# Reading a nanobody interface on Lin0147

A proline sits in a helical stretch of Lin0147, offering its nonpolar ring right beside a charged glutamate. The nanobody considered here lies across this mixed surface, and we compare a series of its variants. All structures are computed, and every statement about binding is a prediction drawn from a modelled interface rather than a measurement.

Target sequence: MSQKLYNMKFAAVYLALIAKVERKGGKAESVHQVTSWLTGYEVSDVLACLDRDVTYGDFFRQAPYYVPERIAITGKICGVRIEEIDDPLMQEIRRLDKLVDWLAKGKTSQQVLEKYEKHK

Starting nanobody: QLQLVESGGGLVQAGGSLRLSCTASGSVTGMGWFRQGPGKEREFVAVIRVSTGSTFYVDSVKGRFTISRDNAKNTLYLQMNSLKSEDTAVYYCAAAGPSGDLTIYWGKGTRVTVSS

In silico complex, binder last:
């Protein structure tokens, strides 16, 4: 099951995440901002991946820098608890799913990130 | 393989204090604490970013718990003050590996019991 998701095109999966947020009145930019925060990609690099033949799995494998604060992203998403996922790649994917779920529930990207990091 | 060794758990009366330690065997970018109370799900407690010392806590422990790190010893601490019965749990050390390593590493846990 996880191999199927990893081999999907990044653009297909990522655009579906955006569509979920937009259907709930949120903004695509918020999805880009939480993705950039989690993975260390600049927003421009995230957007560039939409035009490439990049798989969803490879997008996450090639992320420049996962923020340590991401360990605070826990709880249920897609029927599983994030902190209990054994496969590290799936765990990061579900972390993004959790952040997007907050956006779909009406949080701004600033509100979502304030849940997981303290600004100085 | 990165290993995490916790210590410092024990029995303490409500209102008391306890200090947990966790030593990492290798390079980490962040470390944190989780806990699992009886019959409950594992929950996040606190995290520290190694490069900046920036910290973040779950609301229920803010003002009572302090996370810190001795970089030279590669050791994470959790100072727990004003302990309450609901703080009773097995406390797990967690660490984010170095850049390029997706894995979150876990210790075996140390038990904290807060009696009333």
């Amino acid at each position: 099951m996880s191999q199927k998701l990893y081999n999907m095109k990044f653009a297909a999966v990522y655009l579906a995440l955006i569509a979920k947020v937009e259907r709930k009145g949120g903004k695509a930019e918020s999805v880009h901002q939480v993705t950039s925060w989690l993975t260390g990609y600049e927003v421009s690099d995230v957007l560039a991946c939409l035009d490439r033949d990049v798989t969803y799995g490879d997008f996450f494998r090639q992320a420049p820098y996962y923020v340590p604060e991401r360990i605070a992203i826990t709880g249920k998403i897609c029927g599983v608890r994030i902190e209990e996922i054994d496969d590290p790649l799936m765990q990061e994917i579900r972390r993004l799913d959790k952040l997007v779920d907050w956006l779909a529930k009406g949080k701004t990207s600033q509100q979502v990130l304030e849940k997981y990091e303290k600004h100085k | 393989q990165l290993q995490l060794v916790e210590s410092g758990g024990g029995l303490v009366q409500a209102g008391g204090s306890l200090r947990l330690s966790c030593t990492a065997s290798g390079s980490v970018t962040g470390m944190g604490w989780f806990r699992q109370g009886p019959g409950k799900e594992r929950e996040f407690v606190a995290v520290i970013r190694v490069s900046t010392g920036s910290t973040f806590y779950v609301d229920s422990v803010k003002g009572r718990f302090t996370i810190s790190r001795d970089n030279a010893k590669n050791t994470l601490y959790l100072q727990m003050n004003s302990l309450k019965s609901e703080d009773t749990a097995v406390y797990y050390c967690a660490a984010a590996g170095p850049s390029g390593d997706l894995t979150i590493y876990w210790g075996k846990g140390t038990r904290v019991t807060v009696s009333s």

Numbering runs sequentially along each chain and follows no antibody scheme. Mutations are always in the binder, and each candidate is built from and compared with the working design, the best so far.

## G30Y/R49F

Binder G30 only grazes target P68, while R49 lies against target P68 and E69 and forms a salt bridge with the latter. Predicted affinity following G30Y/R49F turns out much lower. No reliable pose emerges. Losing the charge pair and crowding the glycine site are both plausible causes.

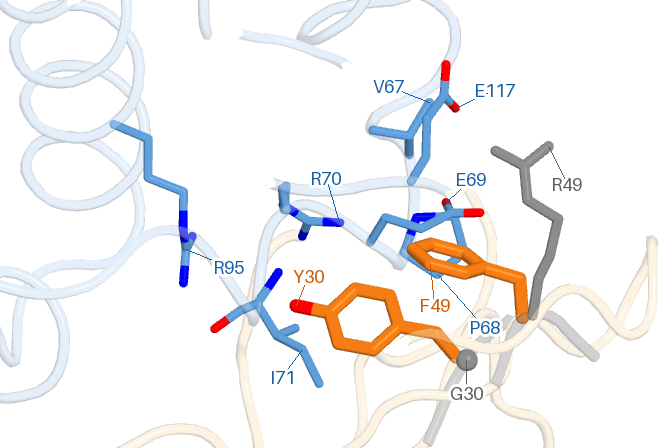
G30Y/R49F laid onto the earlier pose, with old side chains gray, new ones orange and target residues, including P68, E69 and I71, blue. These views use one predicted model apiece and draw its polar contacts as dashes; the text follows the consensus of the predictions, so the two can differ.

## V47F

Binder V47 rests on target E69 and I71. With V47F, modelled binding moves upward, and this becomes the working design. The ring keeps both neighbours and reaches target P68, probably filling space that valine leaves open. Elsewhere, binder T29 gains target P68 and binder F56 gains target E69 and A72, while binder F34 loses target I71.

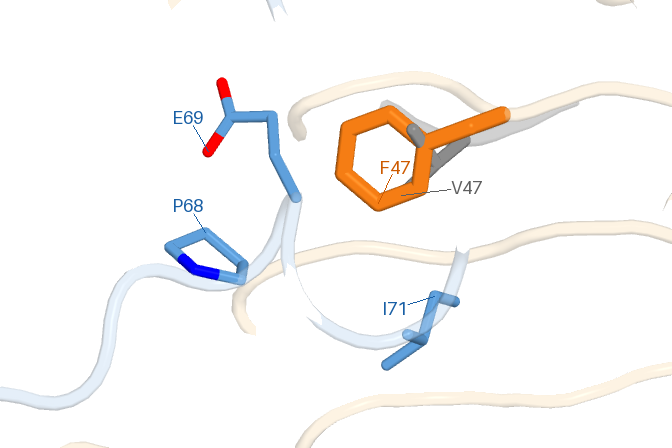
V47F beside target P68, E69 and I71.

## R49W/T103I

Binder R49 pairs with target E69, and T103 just brushes target P88. Predicted affinity for this candidate goes down sharply, and the model cannot place it with confidence. Tryptophan cannot replace a salt bridge, which may explain the loss, though T103I could contribute.

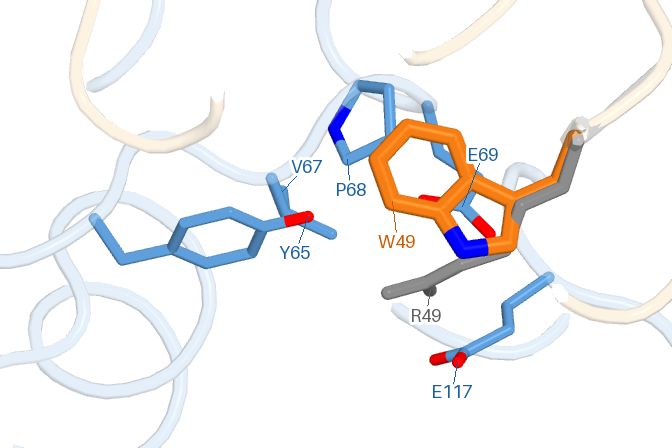
R49W laid onto the earlier pose near target Y65, P68 and E69.

## M31I

Binder M31 makes only marginal contact with target I71. Following M31I, computed binding is greatly reduced, with no dependable pose. So faint a contact does not explain the result.

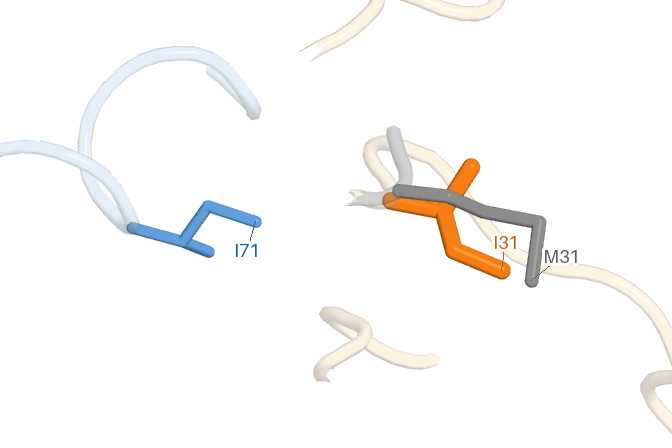
M31I laid onto the earlier pose near target I71.

## L102G

Binder L102 nestles against target Y66, P88 and L89 and makes a backbone hydrogen bond to target R70. L102G gives a far worse predicted binder. Its placement is uncertain, but glycine presumably empties a hydrophobic patch and loosens the binder's loop.

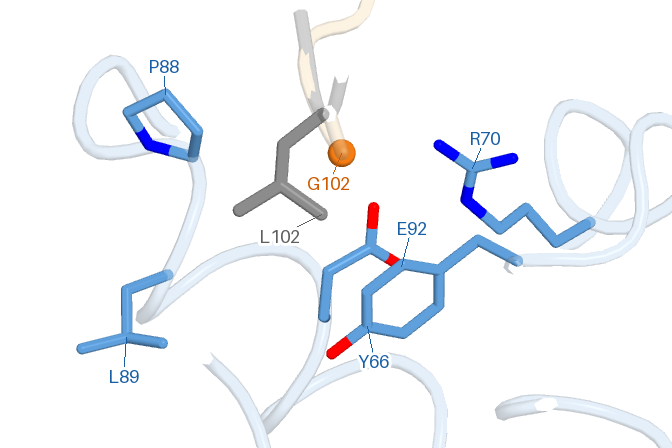
L102G among target Y66, R70, P88 and L89.

## F47Q

Binder F47 covers target P68, E69 and I71. Modelled affinity following F47Q turns out much lower. Glutamine keeps E69 and I71 and hydrogen-bonds to the backbone of target Y116, but it gives up P68, and binder F56 leaves target E69 and A72. The new polar bond apparently cannot repay the lost packing.

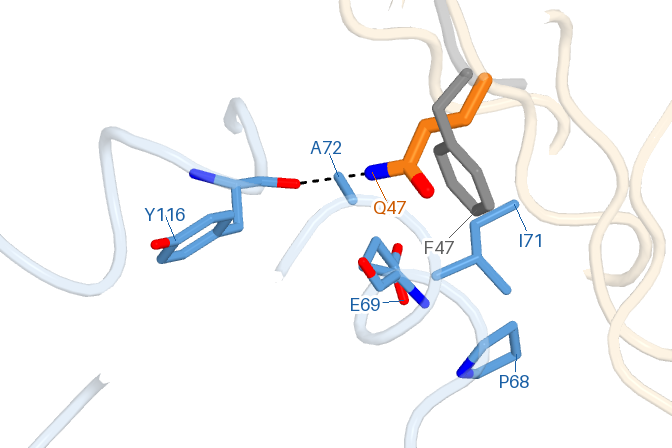
F47Q with target P68, E69, I71 and Y116.

## F47V/F56Y

Binder F47 spans target P68, E69 and I71, while F56 meets target E69, A72 and Y116. With both mutations, predicted binding heads steeply downward, and no convincing complex forms. We already know valine is the less favored residue at 47, so the effect of the added hydroxyl at 56 remains open.

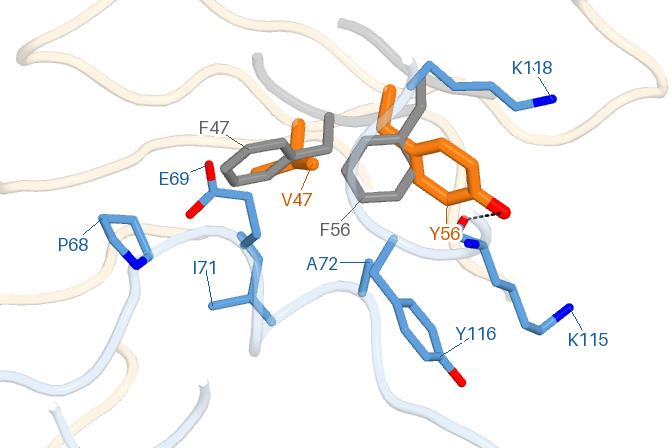
F47V/F56Y near target P68, E69, I71, A72 and Y116.

## S99W/T103W

Binder S99 sits against target Y65, and T103 hardly reaches target P88. Expected affinity for the double tryptophan candidate falls a long way. The rings do contact Y65 and P88 respectively, and binder F34 and L102 gain target I71 and E92. However, binder F56 loses target E69 and Y116, suggesting that the added bulk shifts the nanobody at a net cost.

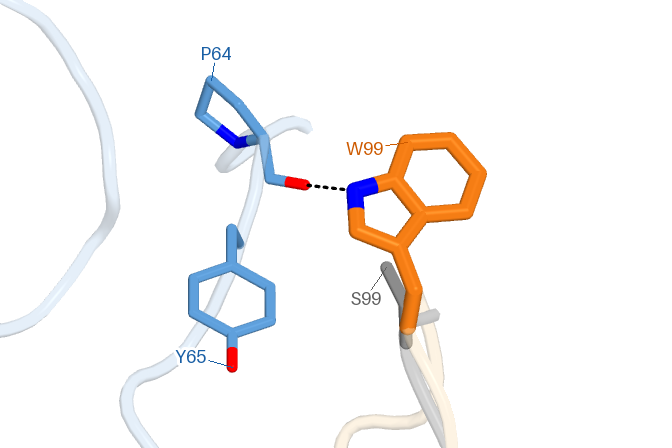
S99W beside target P64 and Y65.

## L102Y/I104Y

Binder L102 occupies the target's Y66, P88 and L89 patch, and I104 leans on target I71. Following these mutations, modelled binding is severely weakened, leaving no trustworthy pose. One or both tyrosines may be too large here.

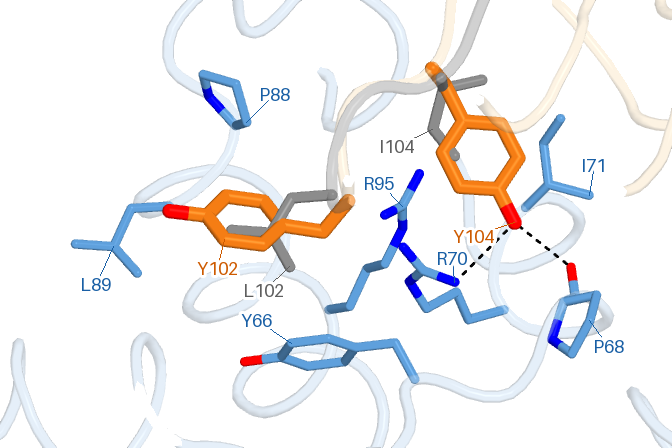
L102Y/I104Y among target Y66, I71, P88 and L89.

## M31I/T55Y

Binder M31 and T55 only skim target I71 and K118, respectively. M31I/T55Y makes a better predicted binder, and both mutations are carried forward. I31 has no persistent target contact, but Y55 lies against target H119, and their backbones share a hydrogen bond. Binder S99 loses its packing against target Y65.

Since M31I alone fares badly in the same background, the gain points to T55Y. The ring probably helps hold the two backbones in register.

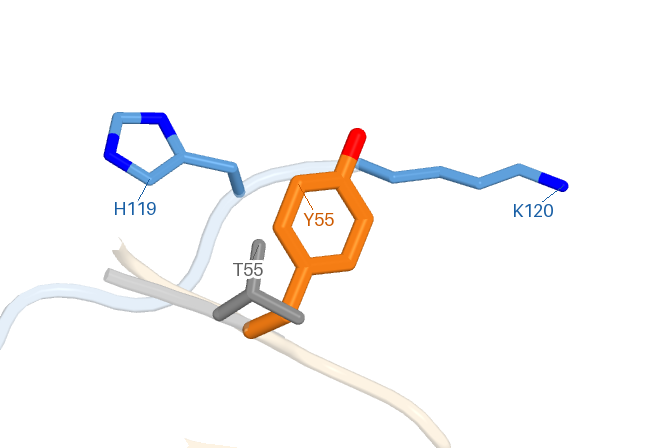
T55Y beside target H119 and K120.

## R49K

Binder R49 forms its salt bridge with target E69, close to the like charge of target K118. Computed affinity following R49K turns out far lower, with no settled pose. Positive charge alone seems insufficient. Arginine's longer reach and flat guanidinium group, which can donate several hydrogen bonds, probably matter.

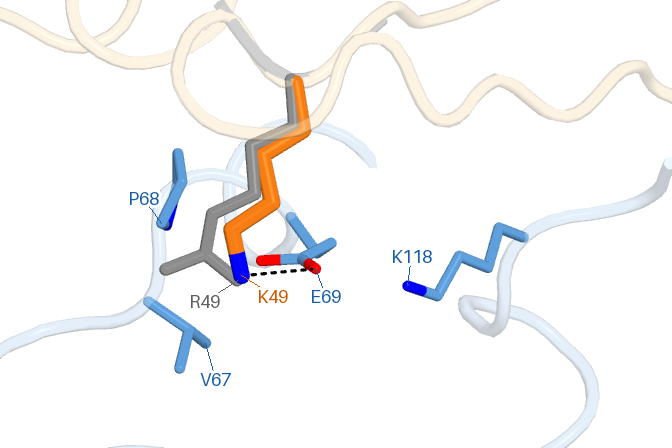
R49K near target P68, E69 and K118.

## F47N/A95K

Binder F47 lies over target P68, E69 and I71, and A95 is at the fringe of that isoleucine. For F47N/A95K, predicted binding points sharply downward, and the docking is unresolved. Removing the ring or bringing a charge near a nonpolar surface could each be responsible.

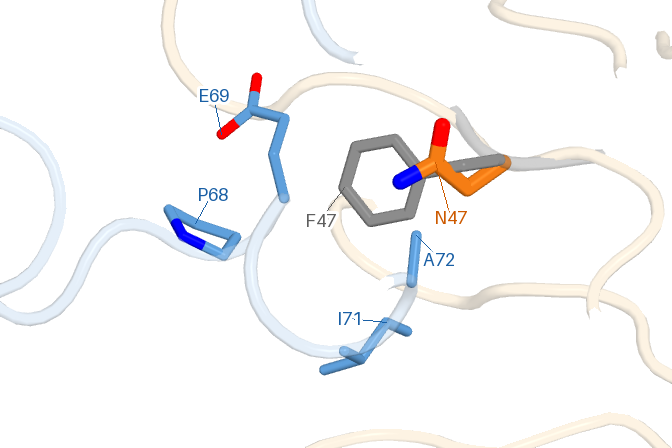
F47N laid onto the earlier pose near target P68, E69 and I71.

## Y55N/S99T

Binder Y55 holds target H119 through packing and a backbone hydrogen bond, while S99 now only grazes target Y65. Predicted affinity for this candidate drops heavily, and no reliable arrangement appears. Loss of the tyrosine ring is the likelier cause, although it is not isolated.

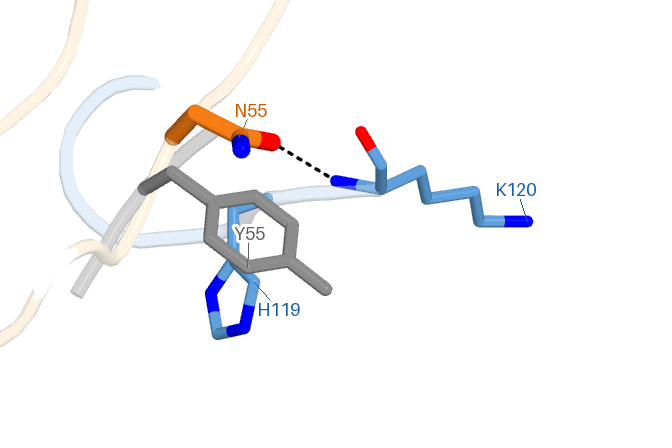
Y55N beside target H119 and K120.

## A94V/T103N

Binder A94 and T103 scarcely reach target I71 and P88, respectively. Following A94V/T103N, expected binding is much reduced, and the model finds no firm placement. These slight contacts offer no clear explanation.

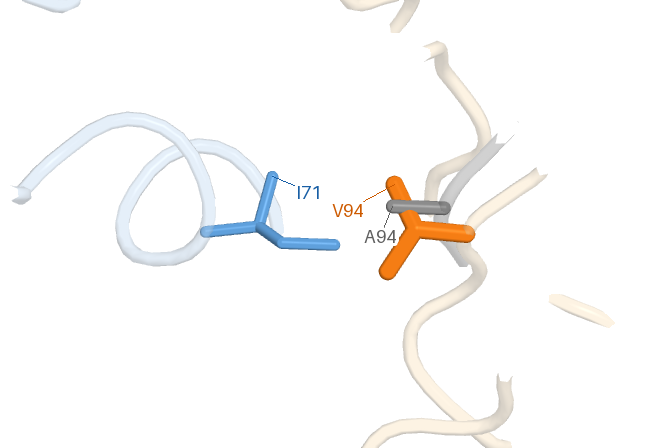
A94V near target I71.

## R49K/S99F

Binder R49 pairs with target E69, and S99 lightly touches target Y65. R49K/S99F yields a far worse binder in the model, without a credible pose. R49K is damaging enough by itself, so we learn only that S99F does not rescue it.

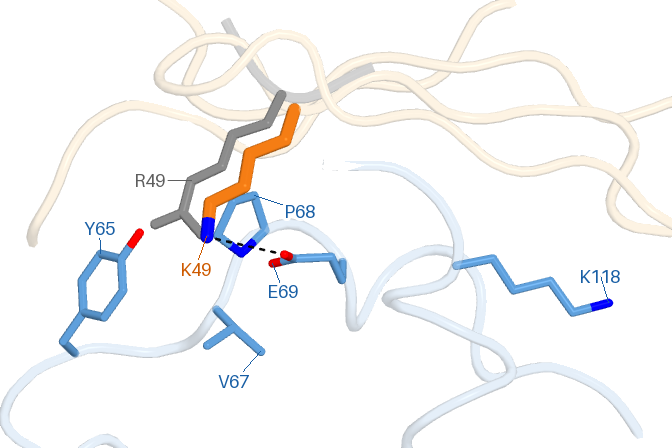
R49K with target Y65, P68, E69 and K118.

## S54D/I104R

Binder S54 contacts target K118, and I104 contacts target I71. Predicted affinity following S54D/I104R turns out much lower, and the complex is poorly defined. Aspartate might in principle suit the lysine, but a long, charged arginine beside I71 may be costly. The two effects cannot be separated.

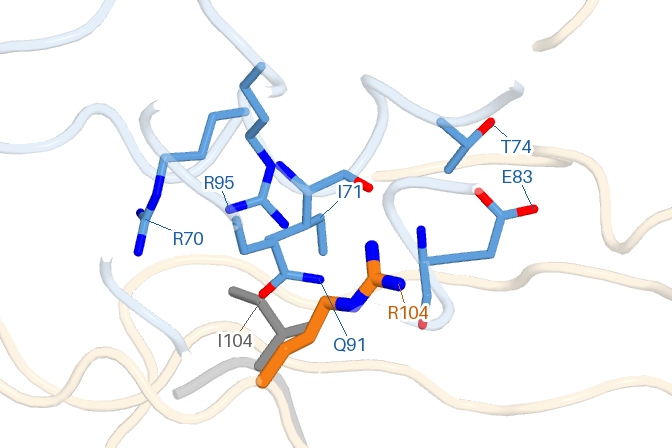
I104R laid onto the earlier pose near target R70, I71 and R95.

## G30I/F47Y

Binder G30 brushes target P68 and I71, while F47 presses on both and on target E69. With G30I/F47Y, computed binding moves far downward, with no secure pose. Both candidates that enlarge G30 fare badly, hinting at limited room, but each has a second mutation. Here, burying the tyrosine hydroxyl could also hurt.

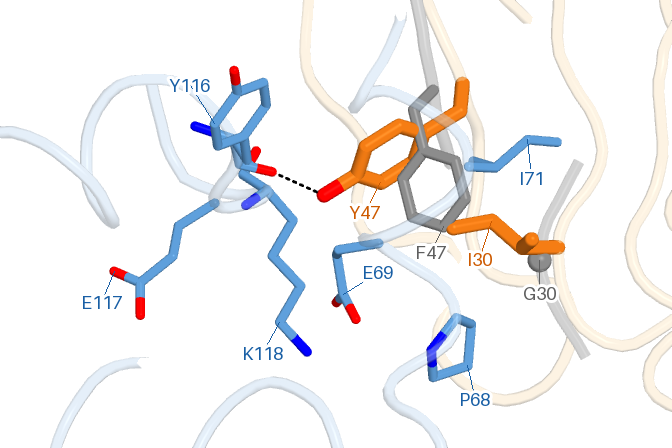
G30I/F47Y near target P68, E69 and I71.

## L102I/I104P

Binder L102 contacts target Y66, P88 and L89, with its backbone hydrogen bond to target R70, and I104 rests on target I71. Predicted affinity for L102I/I104P goes up, making it the working design. I102 keeps the hydrophobic patch and adds target E92, though the R70 bond disappears. P104 trades I71 for P88. Closer packing around P88 and a stiffer loop may both help, but neither mutation can take the credit alone.

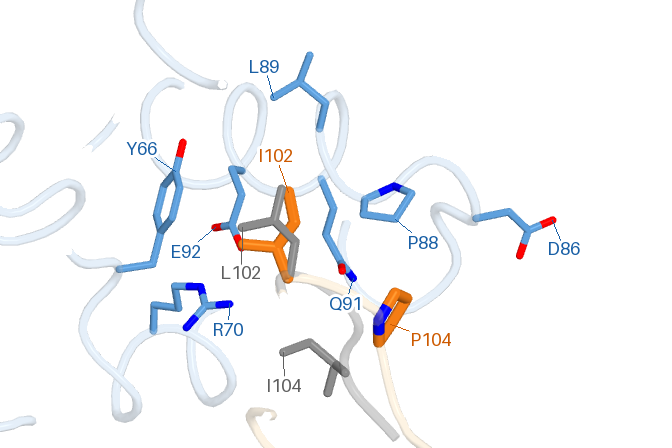
L102I/I104P among target Y66, P88, L89 and E92.

## Y55T/S99V

Binder Y55 packs and hydrogen-bonds with target H119, while S99 is barely within reach of target Y65. Following Y55T/S99V, modelled binding is strongly reduced. V99 now sits against Y65, but T55 makes no lasting target contact. The loss of H119 probably outweighs anything valine adds.

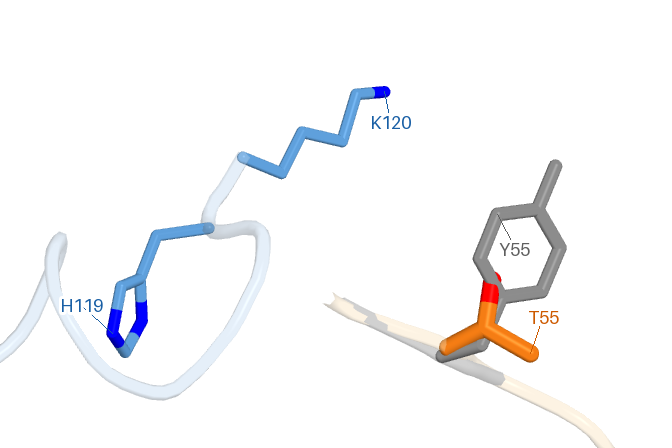
Y55T beside target H119 and K120.

## The best design of the series

The top-ranked design carries M31I/V47F/T55Y/L102I/I104P. Its modelled interface is confident, and it is predicted to bind far better than the start.

Final sequence: QLQLVESGGGLVQAGGSLRLSCTASGSVTGIGWFRQGPGKEREFVAFIRVSTGSYFYVDSVKGRFTISRDNAKNTLYLQMNSLKSEDTAVYYCAAAGPSGDITPYWGKGTRVTVSS

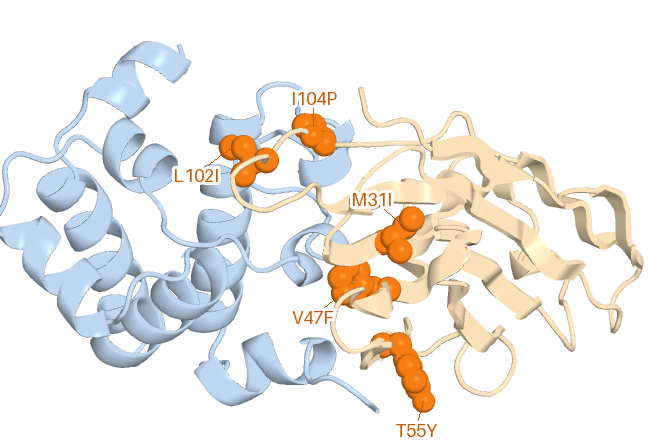
The whole final complex, with the target pale blue, the binder pale orange and side chains that differ from the start as orange spheres.

## What Lin0147 wants from a binder

Over the target's helical P68, E69 and I71, the predictions favor phenylalanine at binder position 47 for packing and arginine at 49 for the salt bridge. Binder F56 adjoins them on target E69, A72 and Y116. Toward the target's C terminus, the preference is for tyrosine at binder 55, with backbone pairing to target H119. Around target P88, it is for compact nonpolar side chains, best supplied here by binder I102 and P104 together. The salt bridge from binder E41 to target R81 appears in both the starting and final models, but its contribution is untested.

The predictions disfavor replacing binder R49, even with lysine, putting a smaller or polar residue at 47, or cutting 102 back to glycine. Candidates that remove the ring at 55 or add bulk at 30, 99 or 102 to 104 also rank poorly, though that evidence comes from paired mutations. An extra contact at the edge seems to be worth little when it costs packing elsewhere.